# Mutating a nanobody against an ESAT-6-like protein

The nanobody covers a helical surface of its target, an ESAT-6-like protein from Paenibacillus. Small and hydrophobic residues form the middle of this surface, with charged and polar side chains around them.

Target sequence: MSGRIEVSPEELRRAAADIRSGSDYGGELVARMSQIIETLNAEWEGVSQQRFRTEAEETKAQLVNFIQMMNSMEQELMSIAARFAEADGQ

Starting nanobody: EVQLVESGGGVVQPGGSLRLSCAASGSVSSRRVMAWYRQAPGKQRELVALISSGGRINSADSVKGRFTISRVNAKDTVYLQMNSLRPEDTALYYCYMFQLSGTSAGEYWGQGTLVTVSS

Structure prediction before any mutation:
Amino acid sequence: MSGRIEVSPEELRRAAADIRSGSDYGGELVARMSQIIETLNAEWEGVSQQRFRTEAEETKAQLVNFIQMMNSMEQELMSIAARFAEADGQ
Amino acid sequence: EVQLVESGGGVVQPGGSLRLSCAASGSVSSRRVMAWYRQAPGKQRELVALISSGGRINSADSVKGRFTISRVNAKDTVYLQMNSLRPEDTALYYCYMFQLSGTSAGEYWGQGTLVTVSS
Repeated sequence: MSGRIEVSPEELRRAAADIRSGSDYGGELVARMSQIIETLNAEWEGVSQQRFRTEAEETKAQLVNFIQMMNSMEQELMSIAARFAEADGQ
Repeated sequence: EVQLVESGGGVVQPGGSLRLSCAASGSVSSRRVMAWYRQAPGKQRELVALISSGGRINSADSVKGRFTISRVNAKDTVYLQMNSLRPEDTALYYCYMFQLSGTSAGEYWGQGTLVTVSS
């Protein structure tokens, strides 16, 4: 546990950029899930189909939440990078 | 809240071209994925082309080389350039957007614009 962690502002910004790329892929997945749900809504009726549709909507909501967490992490990393740059005079 | 308005649909001969536009209005974020989907009578809605917030593009195999999605960030507008149109491209074309705004996220669908390719 002893020791110090030294991370440059540039390393933090690179990590944030990688997370942003990941959230972009996540957004694409959300779009594809919405297509699937719309197709099911148009083609299927009945109790069994409604249960599957509900599960698909919940799964999509979980993906959206995960993407929101990634966005928050990106913003926090950028904030930390800015504070480190100010402390170092950069 | 966001509204999507499609335009540019119409009737065109095989081999012709059309350019679809989708204008987003309201609380539009730069952190957005935009896409075009289509649904032909009796068929499932399918992804045609998608552009990520970072500019990465994905297109359906059936339209690669013929359709191009593009975006003008300053206008909150996405386009679908459709070349070498075929009768099987006849469908209702929908604009789609997913965006991150602050800590929230939202999905939006347009009303669709009809493209008819008649032989």

The structures and binding outcomes are predictions, with no measured affinities behind them. Residues are numbered sequentially along each chain, not by an antibody scheme. Each design is made from and compared with the baseline, the best design so far.

Design 1. Mutating Tyr96 to Asp and Thr103 to Phe, both in CDR3, is computed to be strongly unfavorable. In the baseline, Tyr96 rests on target Ala31, and the Thr103 backbone hydrogen-bonds to target Gln68. The mutant cannot be placed reliably on the target. Burying a charge beside alanine may be costly, but neither mutation is isolated.

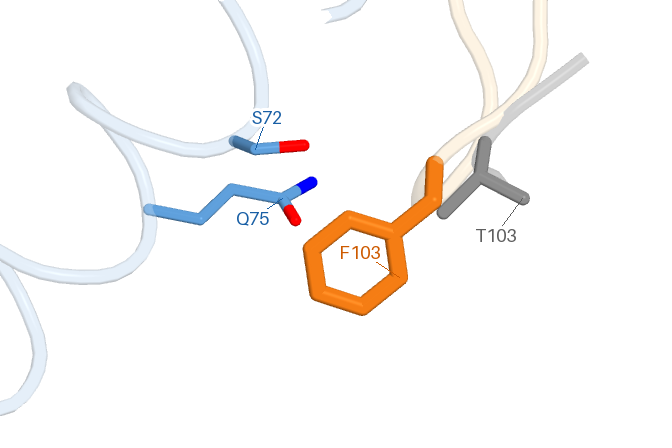
Thr103 to Phe, with the old side chain gray, the new one orange, and target Ser72 and Gln75 blue. The close-ups each come from a single predicted structure, whose polar contacts are dashed; the discussion ignores those that don't recur across predictions.

Design 2. Ser52 to His in CDR2 is computed to be unfavorable. The serine only grazes target Asp24, and histidine yields no dependable bound structure, perhaps because its ring lacks room.

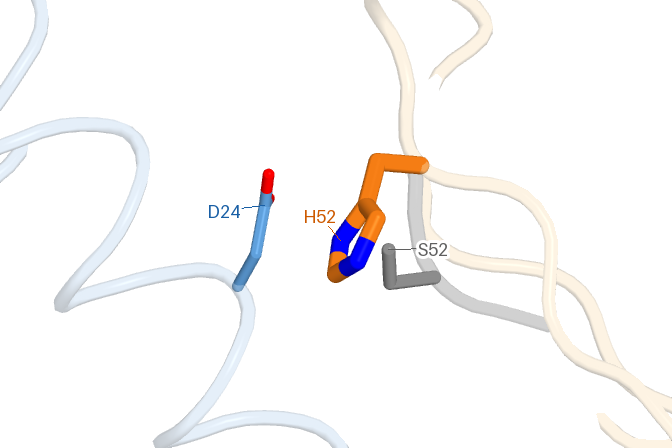
Ser52 to His, with target Asp24.

Design 3. Changing Arg56 to Phe in CDR2 is computed to be unfavorable. Arginine lies against target Tyr25 and forms a salt bridge with Glu28. The mutant's placement is uncertain, but phenylalanine cannot supply that charge pairing, a plausible cost.

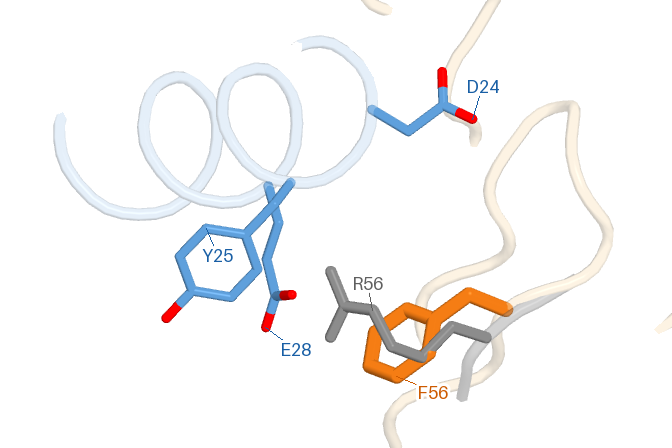
Arg56 to Phe, with target Asp24, Tyr25 and Glu28.

Design 4. In CDR3, Leu100 to Tyr is computed to be favorable and enters the baseline. Leucine touches target Ile67, Gln68 and Asn71. Tyrosine keeps Ile67, reaches target Gly27, and hydrogen-bonds to Asp24 and, through its backbone, Asn71. A ring with a polar tip seems suited to this boundary between hydrophobic and acidic surface. Contacts also shift elsewhere, with binder Ser52 replacing Asn58 as a hydrogen-bond partner of target Glu28.

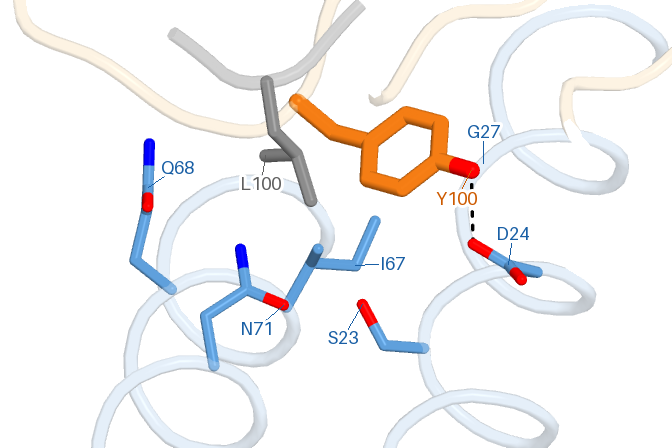
Leu100 to Tyr, with target Asp24, Gly27, Ile67 and Asn71.

Design 5. Glu107 to Tyr in CDR3 is computed to be unfavorable. Glutamate hydrogen-bonds to target Ser34 and pairs with Lys60, whereas tyrosine merely leans on target Val30 and Lys60. Those polar bonds apparently outweigh any repulsion from nearby target Glu57. Binder Tyr96 also loses its packing.

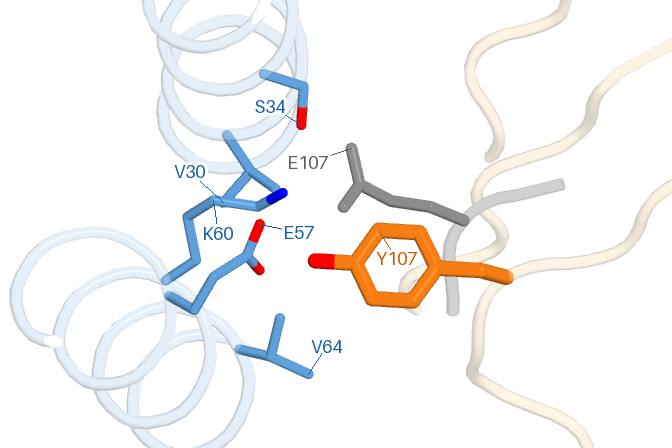
Glu107 to Tyr, with target Val30, Ser34, Glu57 and Lys60.

Design 6. Together, Val33 to Arg in CDR1 and Ser53 to His in CDR2 are computed to be strongly unfavorable. Valine sits against target Gly27, Glu28 and Ala31, while serine brushes target Asp24. No convincing complex emerges. Arginine may be too long for valine's place, although histidine could also contribute.

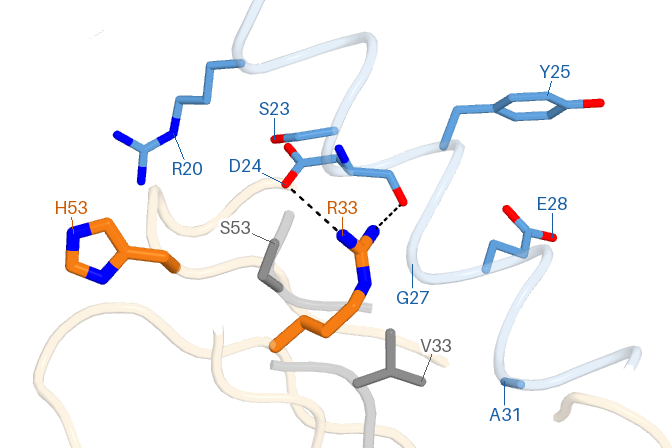
Val33 to Arg and Ser53 to His, with target Asp24, Gly27, Glu28 and Ala31.

Design 7. Combining Arg31 to Lys in CDR1 with Ser101 to Asn in CDR3 is computed to be neutral, so the baseline stays. Lysine keeps arginine's salt bridge to target Glu74 but loses target Asp24 and Ser23. Both new residues hydrogen-bond to target Asn71, which Ser101 hardly reaches. Gains and losses may cancel.

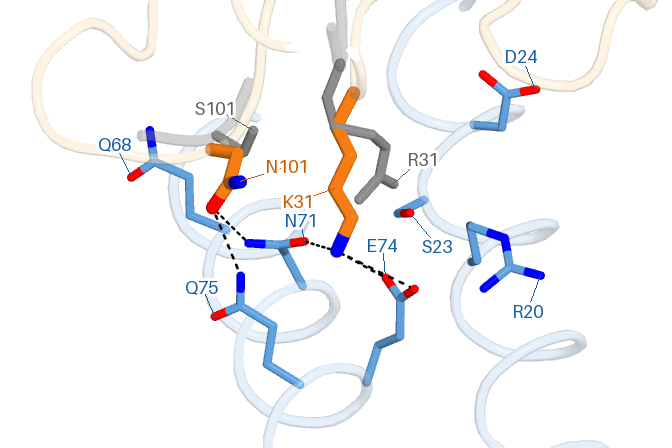
Arg31 to Lys and Ser101 to Asn, with target Asp24, Asn71 and Glu74.

Design 8. The CDR3 mutation Tyr96 to His is computed to be unfavorable. Tyrosine covers target Ala31 and Ser34, while histidine makes no lasting contact. The smaller, more polar ring probably fills this space less well.

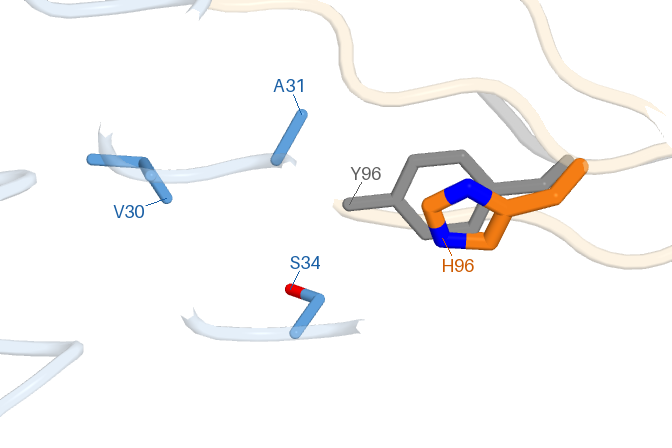
Tyr96 to His, with target Val30, Ala31 and Ser34.

Design 9. Tyr100 to Arg with Ala105 to Val, both in CDR3, is computed to be strongly unfavorable. Alanine scarcely meets target Gln68, whereas tyrosine spans target Asp24, Gly27 and Ile67. Losing the ring is a plausible cause, but the mutant has no trustworthy placement and valine may share the blame.

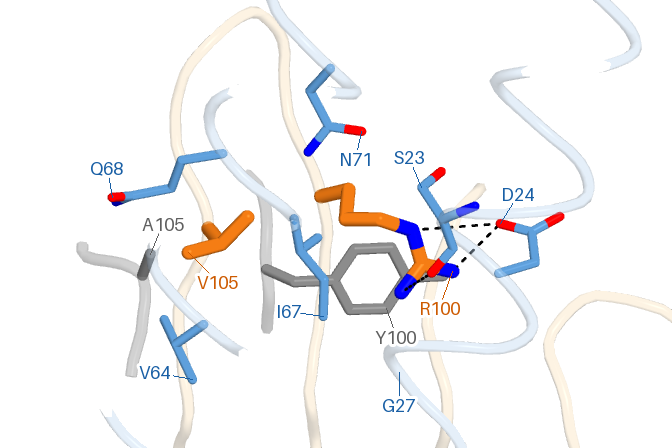
Tyr100 to Arg and Ala105 to Val, with target Asp24, Ile67 and Gln68.

Design 10. Gly102 to Tyr in CDR3 is computed to be neutral and is not kept. Glycine has no persistent partner, while tyrosine lies on target Asn71, Ser72 and Gln75. However, binder Tyr100 loses its contact with target Gly27 and its backbone bond to Asn71, possibly offsetting the gain.

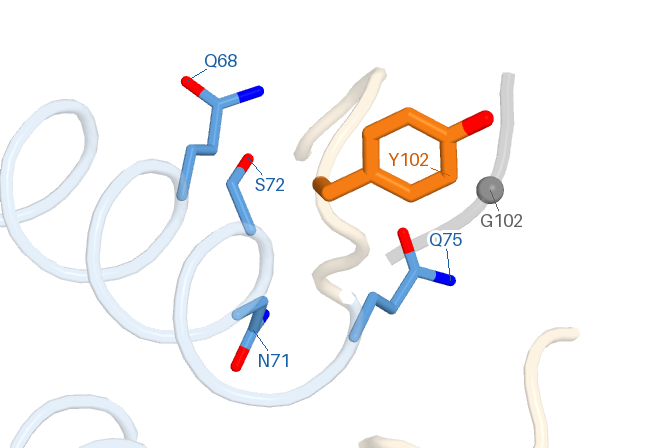
Gly102 to Tyr, with the old binder laid onto the new pose beside target Asn71, Ser72 and Gln75.

Design 11. Pairing Arg31 to Ser in CDR1 with Ser52 to Ala in CDR2 is computed to be neutral, and neither is retained. Position 31 trades salt bridges with target Asp24 and Glu74 for hydrogen bonds to target Arg20 and Asn71. Alanine gives up serine's bond to target Glu28 and touches Asp24. Relief of charge repulsion near target Arg20 may compensate.

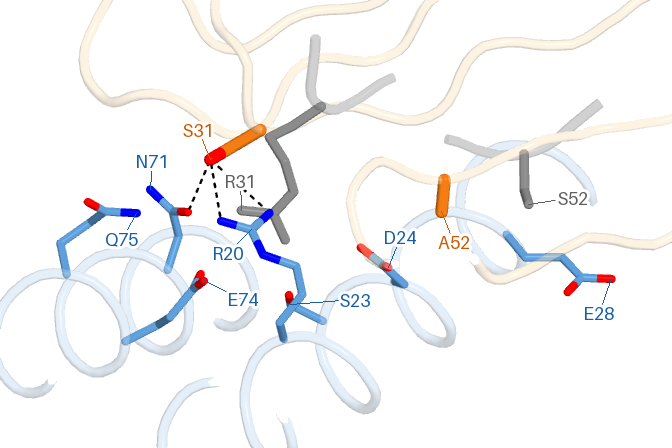
Arg31 to Ser and Ser52 to Ala, with target Arg20, Asp24, Glu28 and Asn71.

Design 12. Arg56 to Tyr in CDR2 plus Tyr100 to Thr in CDR3 is computed to be strongly unfavorable. The pair removes both the salt bridge to target Glu28 and the ring spanning target Asp24 and Ile67. Either loss could matter, and no reliable complex is available to inspect.

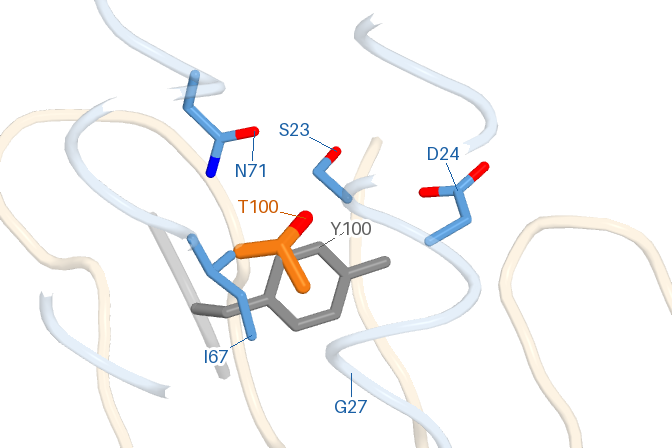
Tyr100 to Thr, with target Asp24, Gly27 and Ile67.

Design 13. In CDR3, Tyr100 to Phe with Ser101 to Arg is computed to be strongly unfavorable. Phenylalanine lacks the hydroxyl for bonding to target Asp24, and arginine adds bulk where serine skims target Gln68 and Asn71. The bound arrangement is unresolved, so this pair only suggests that the hydroxyl matters.

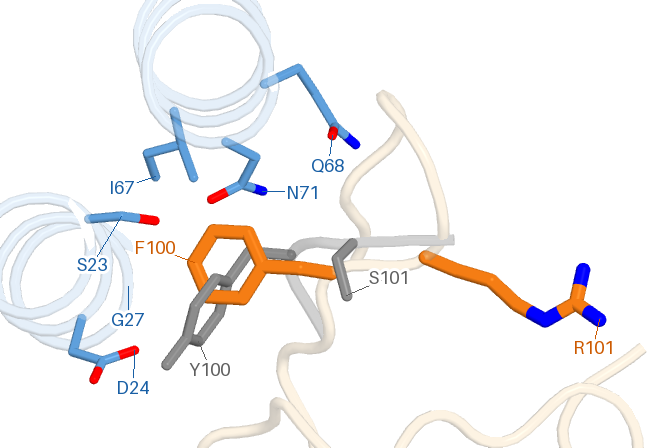
Tyr100 to Phe and Ser101 to Arg, laid onto the earlier design's pose beside target Asp24, Gln68 and Asn71.

Design 14. Making Arg31 to Lys in CDR1 alongside Phe98 to Ile in CDR3 is computed to be unfavorable. Lysine keeps the bridge to target Glu74 but loses Asp24 and Ser23. Isoleucine touches target Gly27, Val30 and Val64, just as phenylalanine does. The contacts do not settle which mutation is responsible.

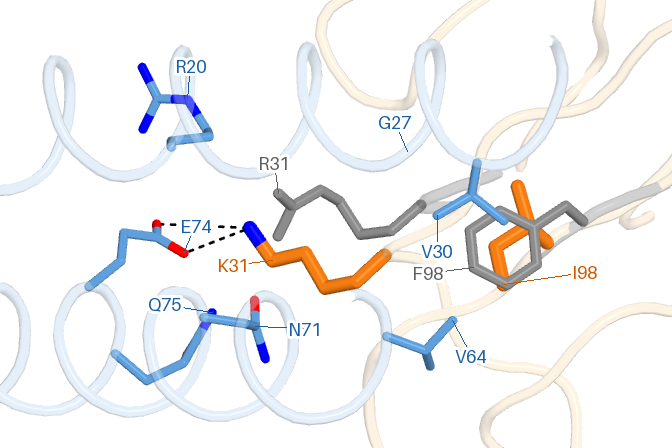
Arg31 to Lys and Phe98 to Ile, with target Gly27, Val30, Val64 and Glu74.

Design 15. Arg31 to Gln in CDR1 is computed to be unfavorable. A hydrogen bond to target Glu74 replaces salt bridges to Asp24 and Glu74. Lost charge is at most a partial explanation, since uncharged serine is tolerated here alongside Ser52 to Ala.

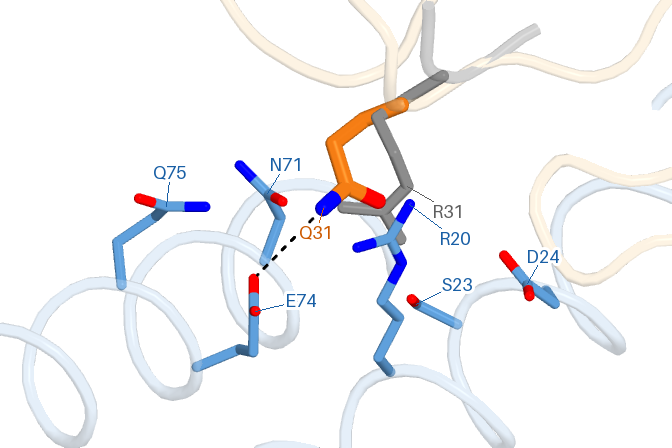
Arg31 to Gln, with target Arg20, Asp24 and Glu74.

Design 16. Gly54 to Arg in CDR2 is computed to be favorable and joins Tyr100 in the baseline. Glycine makes no stable contact, whereas arginine lies along target Asp24 and Tyr25 and hydrogen-bonds to the latter. Its reach and charge probably suit this acidic edge. The gain comes even though binder Tyr96 loses its packing.

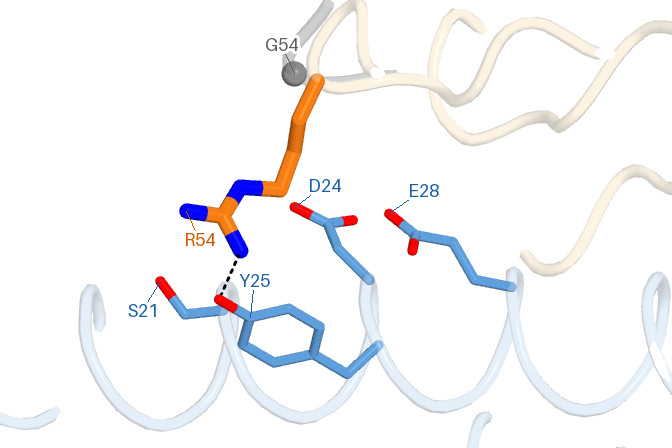
Gly54 to Arg, with target Asp24, Tyr25 and Glu28.

Design 17. Together, Ser53 to Arg in CDR2 and Phe98 to Ile in CDR3 are computed to be favorable, and both are kept. Arginine turns a hydrogen bond with target Asp24 into a salt bridge, despite nearby target Arg20, while binder Arg31 loses its own bridge to Asp24. Isoleucine keeps target Val30 and exchanges Gly27 and Val64 for Ala31, and binder Tyr96 regains its packing. Neither mutation earns sole credit, especially as Ile98 also appears in unfavorable design 14.

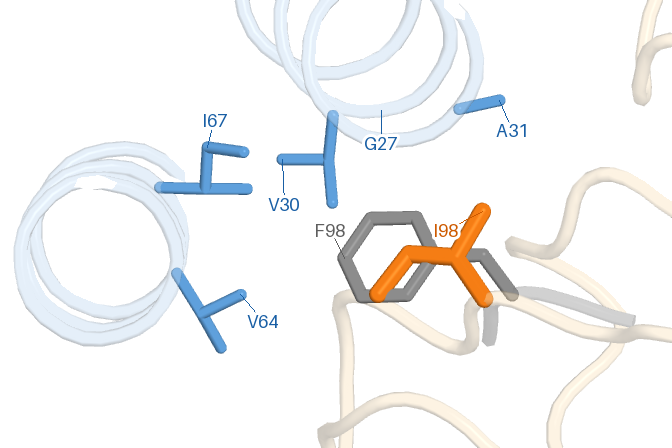
Phe98 to Ile, with target Gly27, Val30, Ala31 and Val64.

The best design overall is design 17, carrying Ser53 to Arg, Gly54 to Arg, Phe98 to Ile and Leu100 to Tyr. It is computed to be far more favorable than the start, with moderate confidence in its predicted interface.

Final nanobody: EVQLVESGGGVVQPGGSLRLSCAASGSVSSRRVMAWYRQAPGKQRELVALISRRGRINSADSVKGRFTISRVNAKDTVYLQMNSLRPEDTALYYCYMIQYSGTSAGEYWGQGTLVTVSS

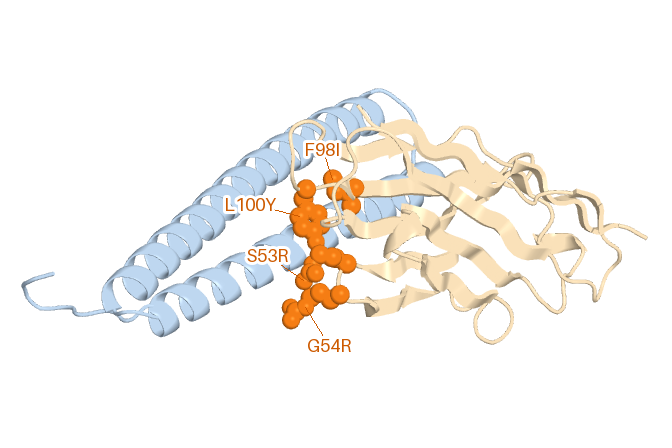
The final complex, with the target pale blue, the binder pale orange and side chains that differ from the start as orange spheres.

Against this target, the predictions favor tyrosine at binder position 100, reaching from target Ile67 to Asp24. They favor arginines at 54 and 56 along the acidic edge formed by target Asp24 and Glu28, and at 53 in combination with Ile98. Binder Val33, Tyr96 and a hydrophobic residue at 98 cover the middle, around target Val30 and Ala31. At the margins, binder Glu107 pairs with target Lys60, and binder Arg31 with target Glu74, although position 31 tolerates some paired mutations.

The predictions argue against aromatic replacements for the charges at 56 and 107, histidine at 52 or 96, and glutamine at 31. Replacing Tyr100 or putting a charge at 33 or 96 also looks risky, though that evidence comes only from paired mutations.